# Reading the Interface Between a Helical Minibinder and Bacterial Triosephosphate Isomerase

The target is triosephosphate isomerase from Bacteria.

Target sequence: MIVANWKCNGSKAMINEWTNNFLTNYVETKKAFIGIAPPSIYIESILDTKLSKFKEINIGSQDIDISSGARTGAISSEMILDFDCKFSIIGHSERRQFFNEKNDEIKQKILKIANKTLTILCVGETEEENKNDQTKDVLKRQIEVIEDIEFNGSLVIAYEPVWAIGTGNTPTPDKINEIHKFIKDVVQSFSDNSAIPMVLYGGSVNQENAENFFKEESVDGALIGGASLDGRQFANIINIFNGINLK

Starting minibinder: RRRRFDDDDEDLDDLTIFELIMLYFELNRYLRDNPDDDGSDEVREVRRRLAAVQERIQELQRRRRRRR

Predicted structure:
């Protein structure tokens, strides 16, 4: 599972160039899941591109609101479902940091889309939490919001080691595999019938390092930020993933 | 009642877990959009297929647990 998170980037011109560059390098694989999460204002524009011809390419949102109606400027779950969005990214580290999103609010967002689309729940410890050996405790608390929610296999978790994002510090593939395994174990501990979620790596992934992460047993794909803004590089990362995991 | 080797099961056996989840969402959407038609042949067929899809998803999840 390979998901582009464009973050706060996009334009009509970028979408056109991105689409052409992606399709130049993309090797079609009908069994893949490929996600693209533009800013909500561009969801319709991407749906109107040649990308819509590929059933494995799925458009999603970077967030949703906890409600609708008297929520001026918000994007509701009903709006993204109306566009047939296949996933939502919930609890992204930048929203936790810059918009003060808390676990209670994140749970309310998840409840809006659970069993209606894929939930990509973002989890990760801060640098201070990592330095204080709090990683596992932080991840447990963040994951516990879903303990009483049934997903029927529609839960995906993205691990974002916030201390590594934008710092040039990249965790080793082995360390990432260990943390991804721990995340899977936490979700499994909720009941004997709990699904094992797919766990995506949400740190710095590019075409040069992608293979090293994708070889790890507990790495089920990636949530890609900066490298996903280049359609050609994003296609190359997908081709690497599919070459290892879908044959 | 659903059997793994019925004709309905053959096309589900070829689906990936993502394809099954997308089908699960489509069938649930149909039922939400048709809340008052619970007795029709079409709604009954959708409910049977939904149950088959859920069972197949749970089966694939159990196999992943055993491989750990």
């Amino acid at each position: 599972m390979i998901v582009a998170n464009w973050k706060c980037n996009g334009s009509k011109a970028m979408i056109n160039e991105w689409t052409n560059n992606f399709l130049t390098n993309y090797v079609e694989t009908k069994k893949a899941f490929i996600g693209i999460a533009p800013p909500s204002i561009y969801i319709e524009s991407i749906l109107d591109t040649k990308l819509s011809k590929f059933k494995e390419i799925n458009i999603g949102s970077q967030d949703i609101d906890i409600s609708s109606g008297a929520r001026t400027g918000a994007i509701s779950s009903e709006m993204i479902l109306d566009f047939d969005c296949k996933f939502s990214i919930i609890g992204h580290s930048e929203r936790r940091q810059f918009f003060n999103e808390k676990n209670d609010e994140i749970k309310q967002k998840i409840l809006k889309i659970a069993n209606k689309t894929l939930t990509i729940l973002c989890v990760g410890e801060t640098e201070e939490e990592n330095k204080n050996d709090q990683t596992k405790d932080v991840l447990k608390r963040q994951i516990e919001v879903i303990e009483d929610i049934e997903f029927n296999g529609s839960l995906v978790i993205a691990y974002e080691p916030v201390w590594a994002i934008g710092t040039g510090n990249t965790p080793t593939p082995d360390k990432i595999n260990e943390i991804h395994k721990f995340i899977k174990d936490v979700v499994q501990s909720f009941s004997d019938n709990s699904a094992i979620p797919m766990v995506l790596y949400g740190g710095s992934v590019n075409q040069e390092n992608a293979e090293n992460f994708f070889k790890e047993e507990s790495v089920d794909g990636a949530l890609i930020g900066g490298a996903s803004l280049d359609g050609r590089q994003f296609a190359n990362i997908i081709n690497i993933f599919n070459g290892i995991n879908l044959k | 009642r659903r059997r793994r080797f019925d004709d309905d099961d053959e096309d589900l056996d070829d689906l990936t877990i993502f394809e099954l989840i997308m089908l699960y969402f489509e069938l649930n959407r149909y039922l939400r959009d048709n809340p008052d038609d619970d007795g029709s042949d079409e709604v009954r067929e959708v409910r049977r297929r939904l149950a088959a899809v859920q069972e197949r998803i749970q089966e694939l999840q159990r196999r992943r647990r055993r491989r750990r």

The structures and binding effects described here, however plausible, are all computed predictions, not measurements.

## Helix 2 beside N115 to L118, and helix 3 beside D220

The first round took the starting design as its template and introduced three mutations together: E19M and F25L in helix 2, and R68E in the loop at the chain's end. Under E19M, F25L and R68E, the predicted affinity of the binder moved upward, and all three were carried forward. The binder's F25 had packed against the target's N115, K116, T117, L118 and S154, and L25 kept all five neighbors with a smaller, non-aromatic side chain. E19 and R68 had made no steady contact; M19 now lightly touched the target's K31, and E68 came near K184, Q188 and I196. Elsewhere, the binder's N28 and Q61 gained modelled hydrogen bonds to the target's backbone at N115 and I196. These small gains do not show which mutation mattered.

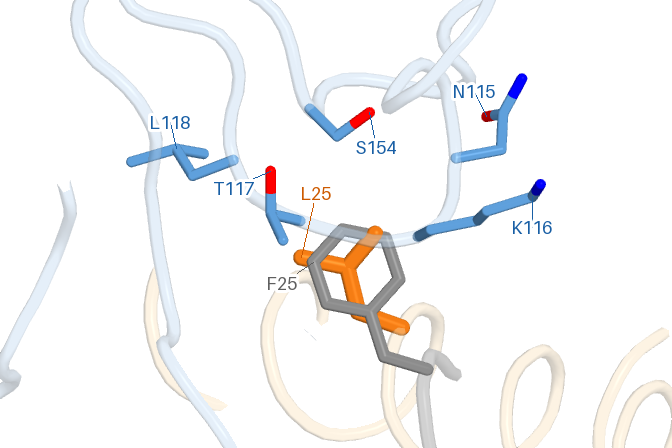
Close-up of F25L, with the old side chain in gray, the new one in orange and the target's N115, K116, T117, L118 and S154 in blue. Dashes in these pictures mark polar contacts in a single prediction; some don't hold up in repeat predictions, and the text doesn't count them.

The next round tested Y24T in helix 2 with R64M in helix 3. The Y24T and R64M change was predicted to hurt binding, so the template stayed as it was. In the template, the binder's Y24 hydrogen-bonded to and packed on the target's N115 and N152. R64 formed a salt bridge with the target's D220, hydrogen-bonded to the backbone of I196 and packed on that residue, although it also sat near the like-charged K184. Neither T24 nor M64 kept a steady contact. A likely reason is that threonine was too small to replace tyrosine's reach, but the two losses came together and cannot be separated here.

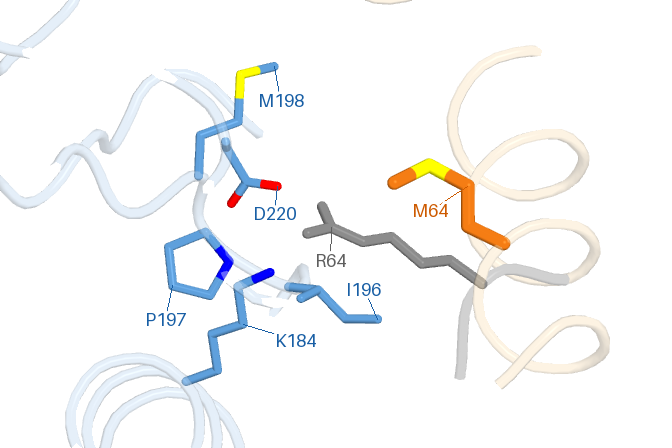
Close-up of R64M with the target's K184, I196, P197, M198 and D220.

## The nonpolar patch around M1, F33 and M198

F18 and I21 lie on helix 2, and this round changed both, as F18R and I21F. The F18R and I21F variant bound the target far worse, probably, and was not kept. In the template, the binder's F18 packed on the target's M1, F33 and M198, while I21 packed on G153 and S154. With the mutations in place, the model gave no trustworthy placement of the binder, so the new side chains' contacts cannot be read. The likely problem at position 18 is charge: arginine is a poor substitute for an aromatic ring among nonpolar side chains. The effect of I21F remains unseparated.

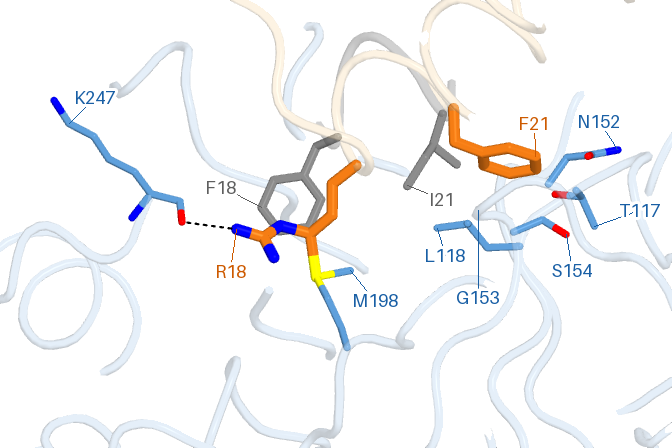
Close-up of I21F and F18R with the target's T117, L118, N152, G153, S154, M198 and K247.

Four mutations followed together: I21L and L25E in helix 2, with Q58L and R64I in helix 3. Under I21L, L25E, Q58L and R64I, the binder's predicted affinity moved sharply downward, and the template was retained. Before the change, I21 packed on the target's G153 and S154, L25 lay across the stretch from N115 to L118 and also met S154, Q58 made slight contact with N152, and R64 bridged to D220. Afterward, the predicted placement was too uncertain to interpret. L25E is a plausible contributor, because it put a negative charge where a nonpolar side chain had packed, but the round does not isolate it.

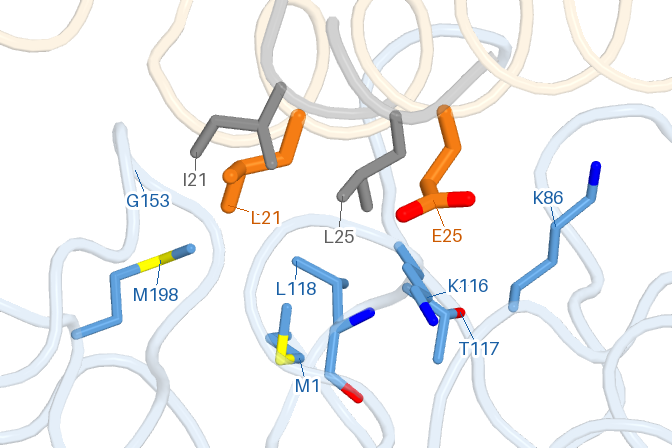
Close-up of L25E and I21L with the target's M1, K86, K116, T117, L118, G153 and M198.

Positions 18 and 25 were then changed together, as F18G and L25F. The F18G and L25F change was predicted to hurt binding badly, and the template was left unchanged. F18 had been packed against the target's M1, F33 and M198, and glycine has no side chain to fill that space. L25 had been packed on N115, K116, T117, L118 and S154, and L25F simply restored the starting residue. Once again the model offered no reliable pose. Since the starting design had a readable interface with phenylalanine at position 25, the loss of F18's ring is the more likely cause, though this remains an inference from a paired change.

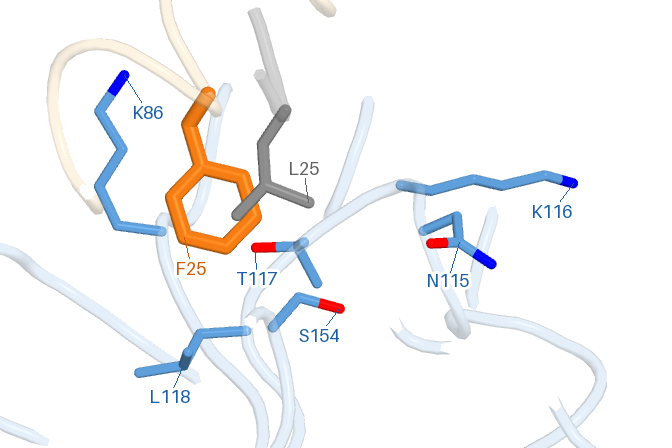
Close-up of L25F with the target's K86, N115, K116, T117, L118 and S154.

## Helix 3 and the arginines of helix 2

The next pair, Q61A and R64N, lay on helix 3. The Q61A and R64N variant bound the target about equally well, probably, and the template was not replaced. The binder's Q61 had packed on the target's A195 and hydrogen-bonded to the backbone of I196; A61 kept only the packing. R64 gave up its salt bridge with D220, and N64 merely grazed I196. Shortening R64 also removed a positive charge from beside the target's K184, which may have offset the lost bridge. In this pairing, at least, neither original side chain appeared indispensable.

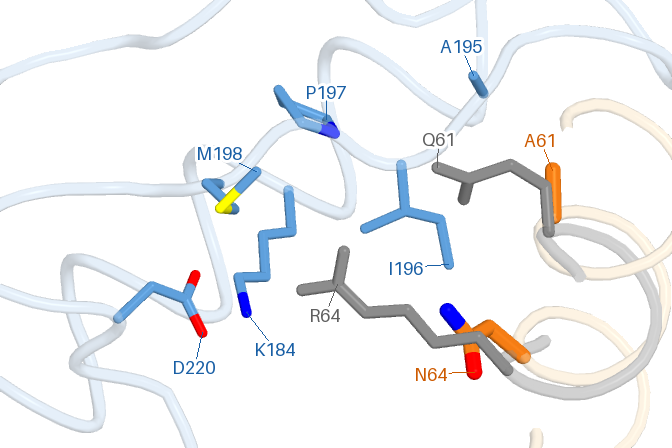
Close-up of R64N and Q61A with the target's K184, A195, I196, P197, M198 and D220.

R32M in helix 2 and Q58L in helix 3 came next. Under R32M and Q58L, the predicted affinity did not move appreciably, and the template remained in place. The binder's R32 had packed on the target's L81 and K116; M32 kept K116 but lost L81. Q58 had only a light touch on N152, and L58 had no steady contact. Methionine's long, flexible side chain may have preserved enough of R32's packing. R64's bridge to D220 also disappeared from the model, as did some of R65's packing, without a clear predicted cost overall.

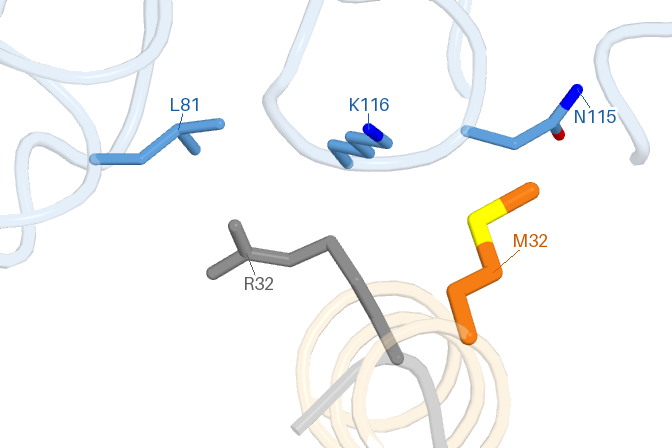
Close-up of R32M with the target's L81, N115 and K116.

Four positions changed in the following round: D14L in helix 1, R29E in helix 2, and Q54N and Q58R in helix 3. The D14L, R29E, Q54N and Q58R change was predicted to hurt binding, so none of it was carried forward. The template's R29 made a salt bridge with the target's D84, packed on L81 and hydrogen-bonded to the backbone of C85 and K116. E29 kept no steady contact, and its negative charge probably suited the neighborhood of D84 poorly. Helix 3 actually gained contacts: N54 packed on the target's N152, and R58 hydrogen-bonded to N152 and to the backbone of N193. D14 and L14 alike made no steady contact. The pose also shifted, which blurs any division of the effect.

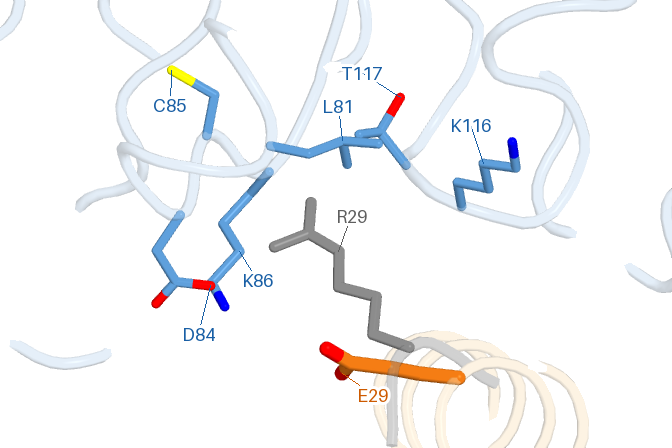
Close-up of R29E with the target's L81, D84, C85, K86, K116 and T117.

## Helix 2 across the nonpolar patch and N58

The next round joined F18Y to L25M, both in helix 2. The F18Y and L25M variant bound the target worse, probably, and the template stood. Y18 kept F18's packing on the target's M1, F33 and M198, added A32, F241 and L246, and hydrogen-bonded to the backbone of M1. M25 kept T117 and L118 but lost N115, K116 and S154. The binder's Y24 also lost its contacts with N115. The reduced packing at position 25 may have contributed, but the contact changes point both ways and do not fully explain the result.

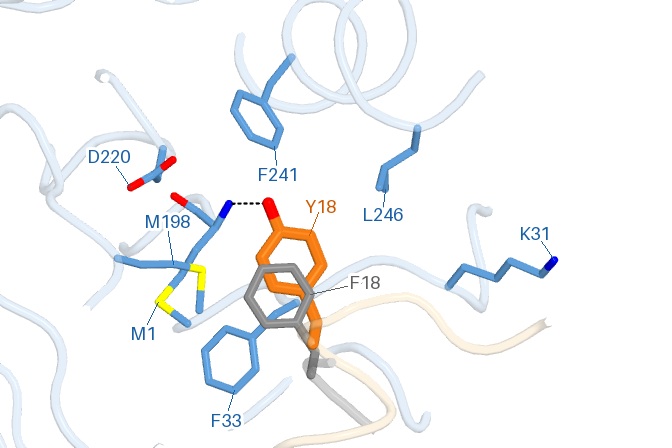
Close-up of F18Y with the target's M1, K31, F33, M198, D220, F241 and L246.

I21L and M22N then altered two adjacent residues of helix 2. Under I21L and M22N, the binder's predicted affinity moved upward, and both became part of the template. I21 had packed on the target's G153 and S154; L21 instead packed on F33. M22 had packed on F33 and K86, whereas N22 hydrogen-bonded to N58 and to the backbone of A32. Asparagine's polar side chain probably suited these partners better than methionine. The pose shifted as well, and the binder's F18 now also reached the target's A32, F241 and L246. The pair was tested as one, so the gain belongs to both together.

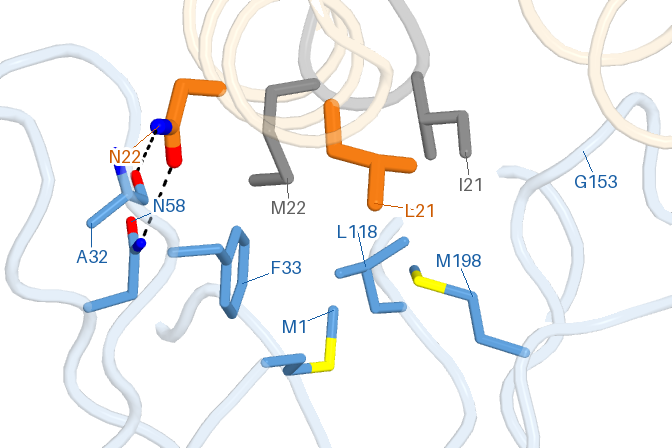
Close-up of M22N and I21L with the target's M1, A32, F33, N58, L118, G153 and M198.

With that template, the next round combined F18V and E26F in helix 2 with R62L and R63L in helix 3. The F18V, E26F, R62L and R63L change was predicted to hurt binding severely, and it was set aside. F18 had been packed on the target's M1, A32, F33, M198, F241 and L246. E26 had brushed K55, R62 had packed on N193, and R63 had made no steady contact. The mutated binder had no dependable modelled pose, so replacement contacts are unknown. Valine is smaller than phenylalanine and lacks its ring, so it probably filled the space among those six residues less well. The other three mutations may also have played a part.

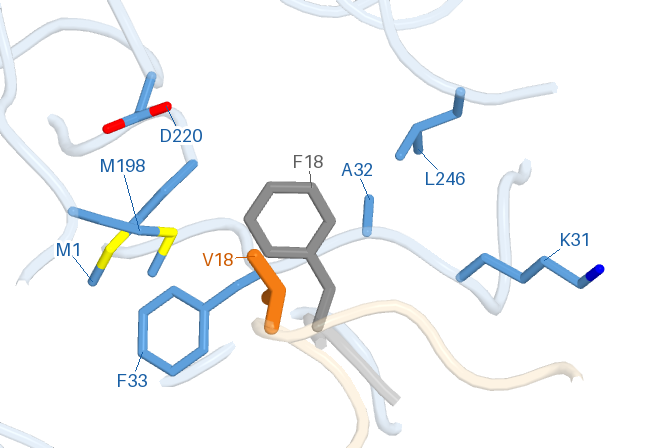
Close-up of F18V with the target's M1, K31, A32, F33, M198, D220 and L246.

L21M and Y24R in helix 2 were next tested with Q54F in helix 3. The L21M, Y24R and Q54F variant bound the target far worse, probably, and the template held. M21 touched more of the target than L21 had, reaching M1, L118 and M198 as well as F33. F54 likewise added G153 and A195 to the N152 contact made by Q54. By contrast, Y24 had hydrogen-bonded to the backbone of N115 and packed on L118 and S154, and R24 kept only S154. Losing tyrosine's combination of packing and polar contact is a plausible reason for the decline, though contacts alone do not account for its size.

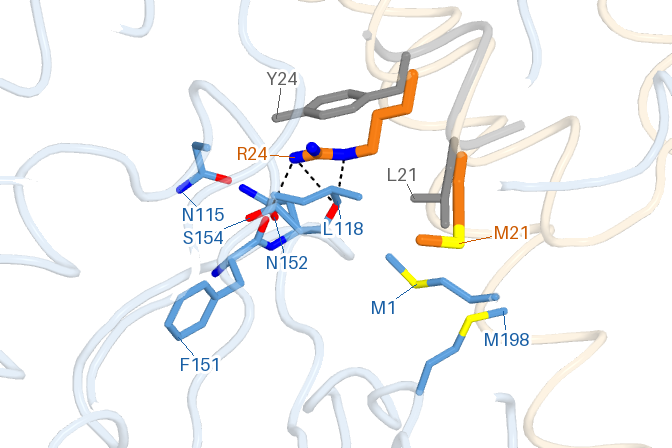
Close-up of Y24R and L21M with the target's M1, N115, L118, F151, N152, S154 and M198.

F18V returned in the next round, this time with E26Y, N28D and R29K, all in helix 2. Under F18V, E26Y, N28D and R29K, the predicted affinity moved sharply downward, and the template was kept. The changes affected F18's broad nonpolar packing, the slight contacts of E26 with the target's K55 and of N28 with N115 and K116, and R29's salt bridge with D84. No reliable pose emerged. The smaller valine again offers a reasonable partial explanation, but both rounds with F18V also put an aromatic residue at position 26, so neither change is isolated.

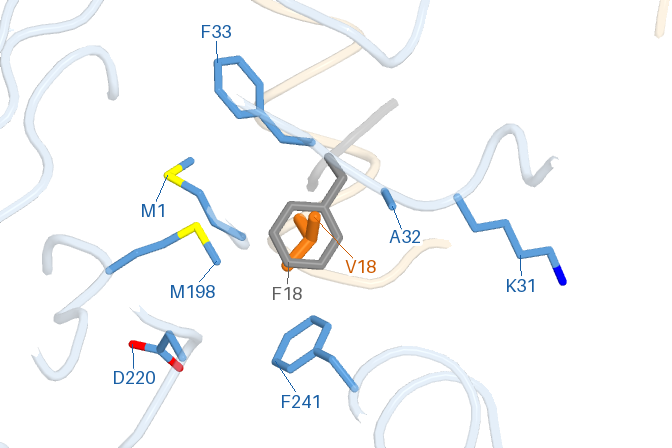
Close-up of F18V with the target's M1, K31, A32, F33, M198, D220 and F241.

## The acidic patch at D82 and D84, and the loop at K31

R29L in helix 2 was paired with R63Y in helix 3. The R29L and R63Y change was predicted to hurt binding, and the template did not change. R29 had packed on the target's D84 and formed a salt bridge with it, while lying near the like-charged K86. L29 still packed on D84 but could not form the bridge, which is the likeliest reason for the loss. Position 63 had no steady contact before or after the mutation.

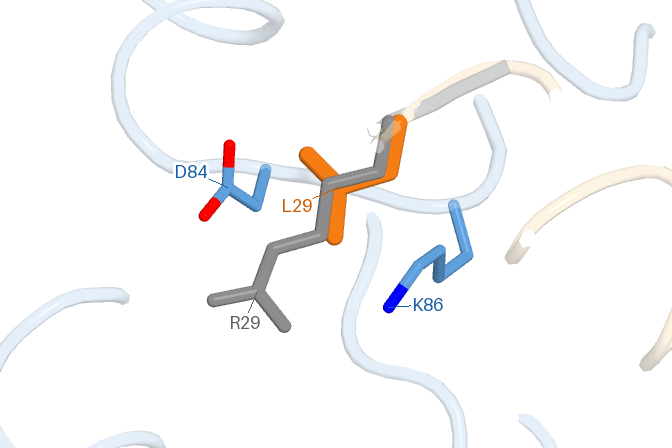
Close-up of R29L with the target's D84 and K86.

R32Y in helix 2 and I57P in helix 3 made up the following round. The R32Y and I57P variant bound the target worse, probably, so neither mutation was carried forward. In this template, R32 packed on the target's L81 and formed a salt bridge with D84. Y32 packed on L81 and D82 without that bridge. I57 had packed on G153, but P57 had no steady contact. Proline tends to disrupt a helix, which may have contributed to the shifted pose, although the effects of the two mutations cannot be separated.

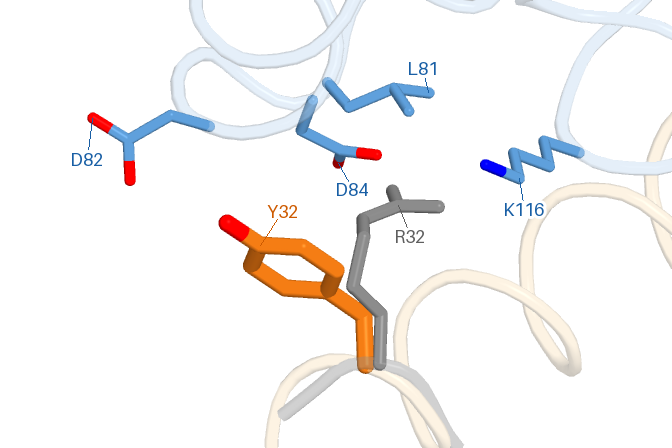
Close-up of R32Y with the target's L81, D82, D84 and K116.

Another round brought together T16N in the loop before helix 2, M19Q and D33R in helix 2, and E68R in the terminal loop. Under T16N, M19Q, D33R and E68R, the binder's predicted affinity moved upward, and all four entered the template. T16 had only grazed the target's K31, whereas N16 hydrogen-bonded to its backbone. Q19 kept M19's packing on K31. D33 had no steady contact, but R33 formed salt bridges with D82 and D84 and hydrogen-bonded to the backbone of D82. Replacing a negative charge with a positive one beside two acids is a plausible source of the gain. Position 68 made no steady contact in either form, and no single mutation was isolated.

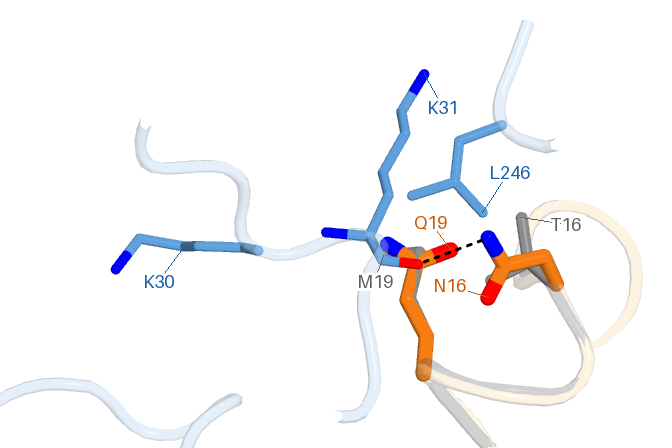
Close-up of M19Q and T16N with the target's K30, K31 and L246.

That last template was the best design overall, with predicted binding far better than the starting design's.

Final minibinder: RRRRFDDDDEDLDDLNIFQLLNLYLELNRYLRRNPDDDGSDEVREVRRRLAAVQERIQELQRRRRRRR

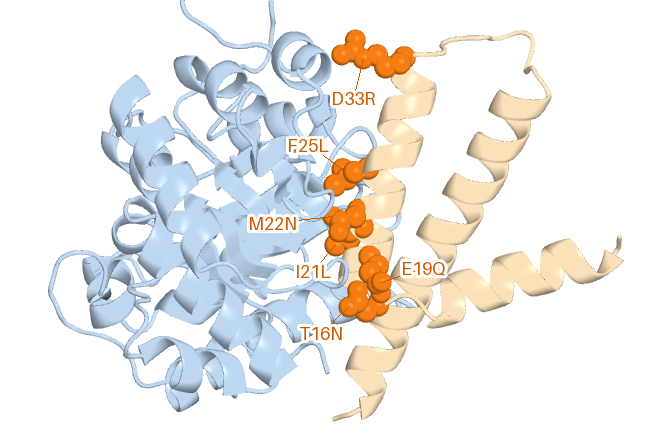
The whole final complex, with the target in pale blue, the binder in pale orange and the side chains that differ from the start as orange spheres.

## What this target wants from a binder

The predictions favor a binder whose helix 2 carries most of the interface. At position 18 they favor phenylalanine, packed among the target's M1, A32, F33, M198, F241 and L246. Arginine, glycine and valine there all appeared in designs without a reliable pose, and tyrosine appeared in a weaker one, though always alongside other mutations. Leucine suits position 21 near F33, and asparagine suits position 22 near N58 and the backbone of A32, at least as a pair.

Tyrosine is favored at position 24, where both threonine and arginine came with losses. Leucine is the best-supported choice at position 25; a negative charge there is a risk, though it was never tested alone.

Beside the target's D82 and D84, the predictions favor arginine at positions 29, 32 and 33. Leucine or glutamate at 29 came with weaker predicted binding. Position 32 is less certain, since methionine was tolerated in an earlier pose in which R32 made no bridge to D84. Near K31, asparagine at 16 and glutamine at 19 belong to the best design, but their separate contributions are unknown.

Helix 3 plays a supporting role through packing near N152, G153, A195 and I196. Positions 61 and 64 tolerated alanine and asparagine together, so their polar contacts look helpful rather than essential. Proline at 57 is best avoided, with the caution that it was tested only alongside R32Y.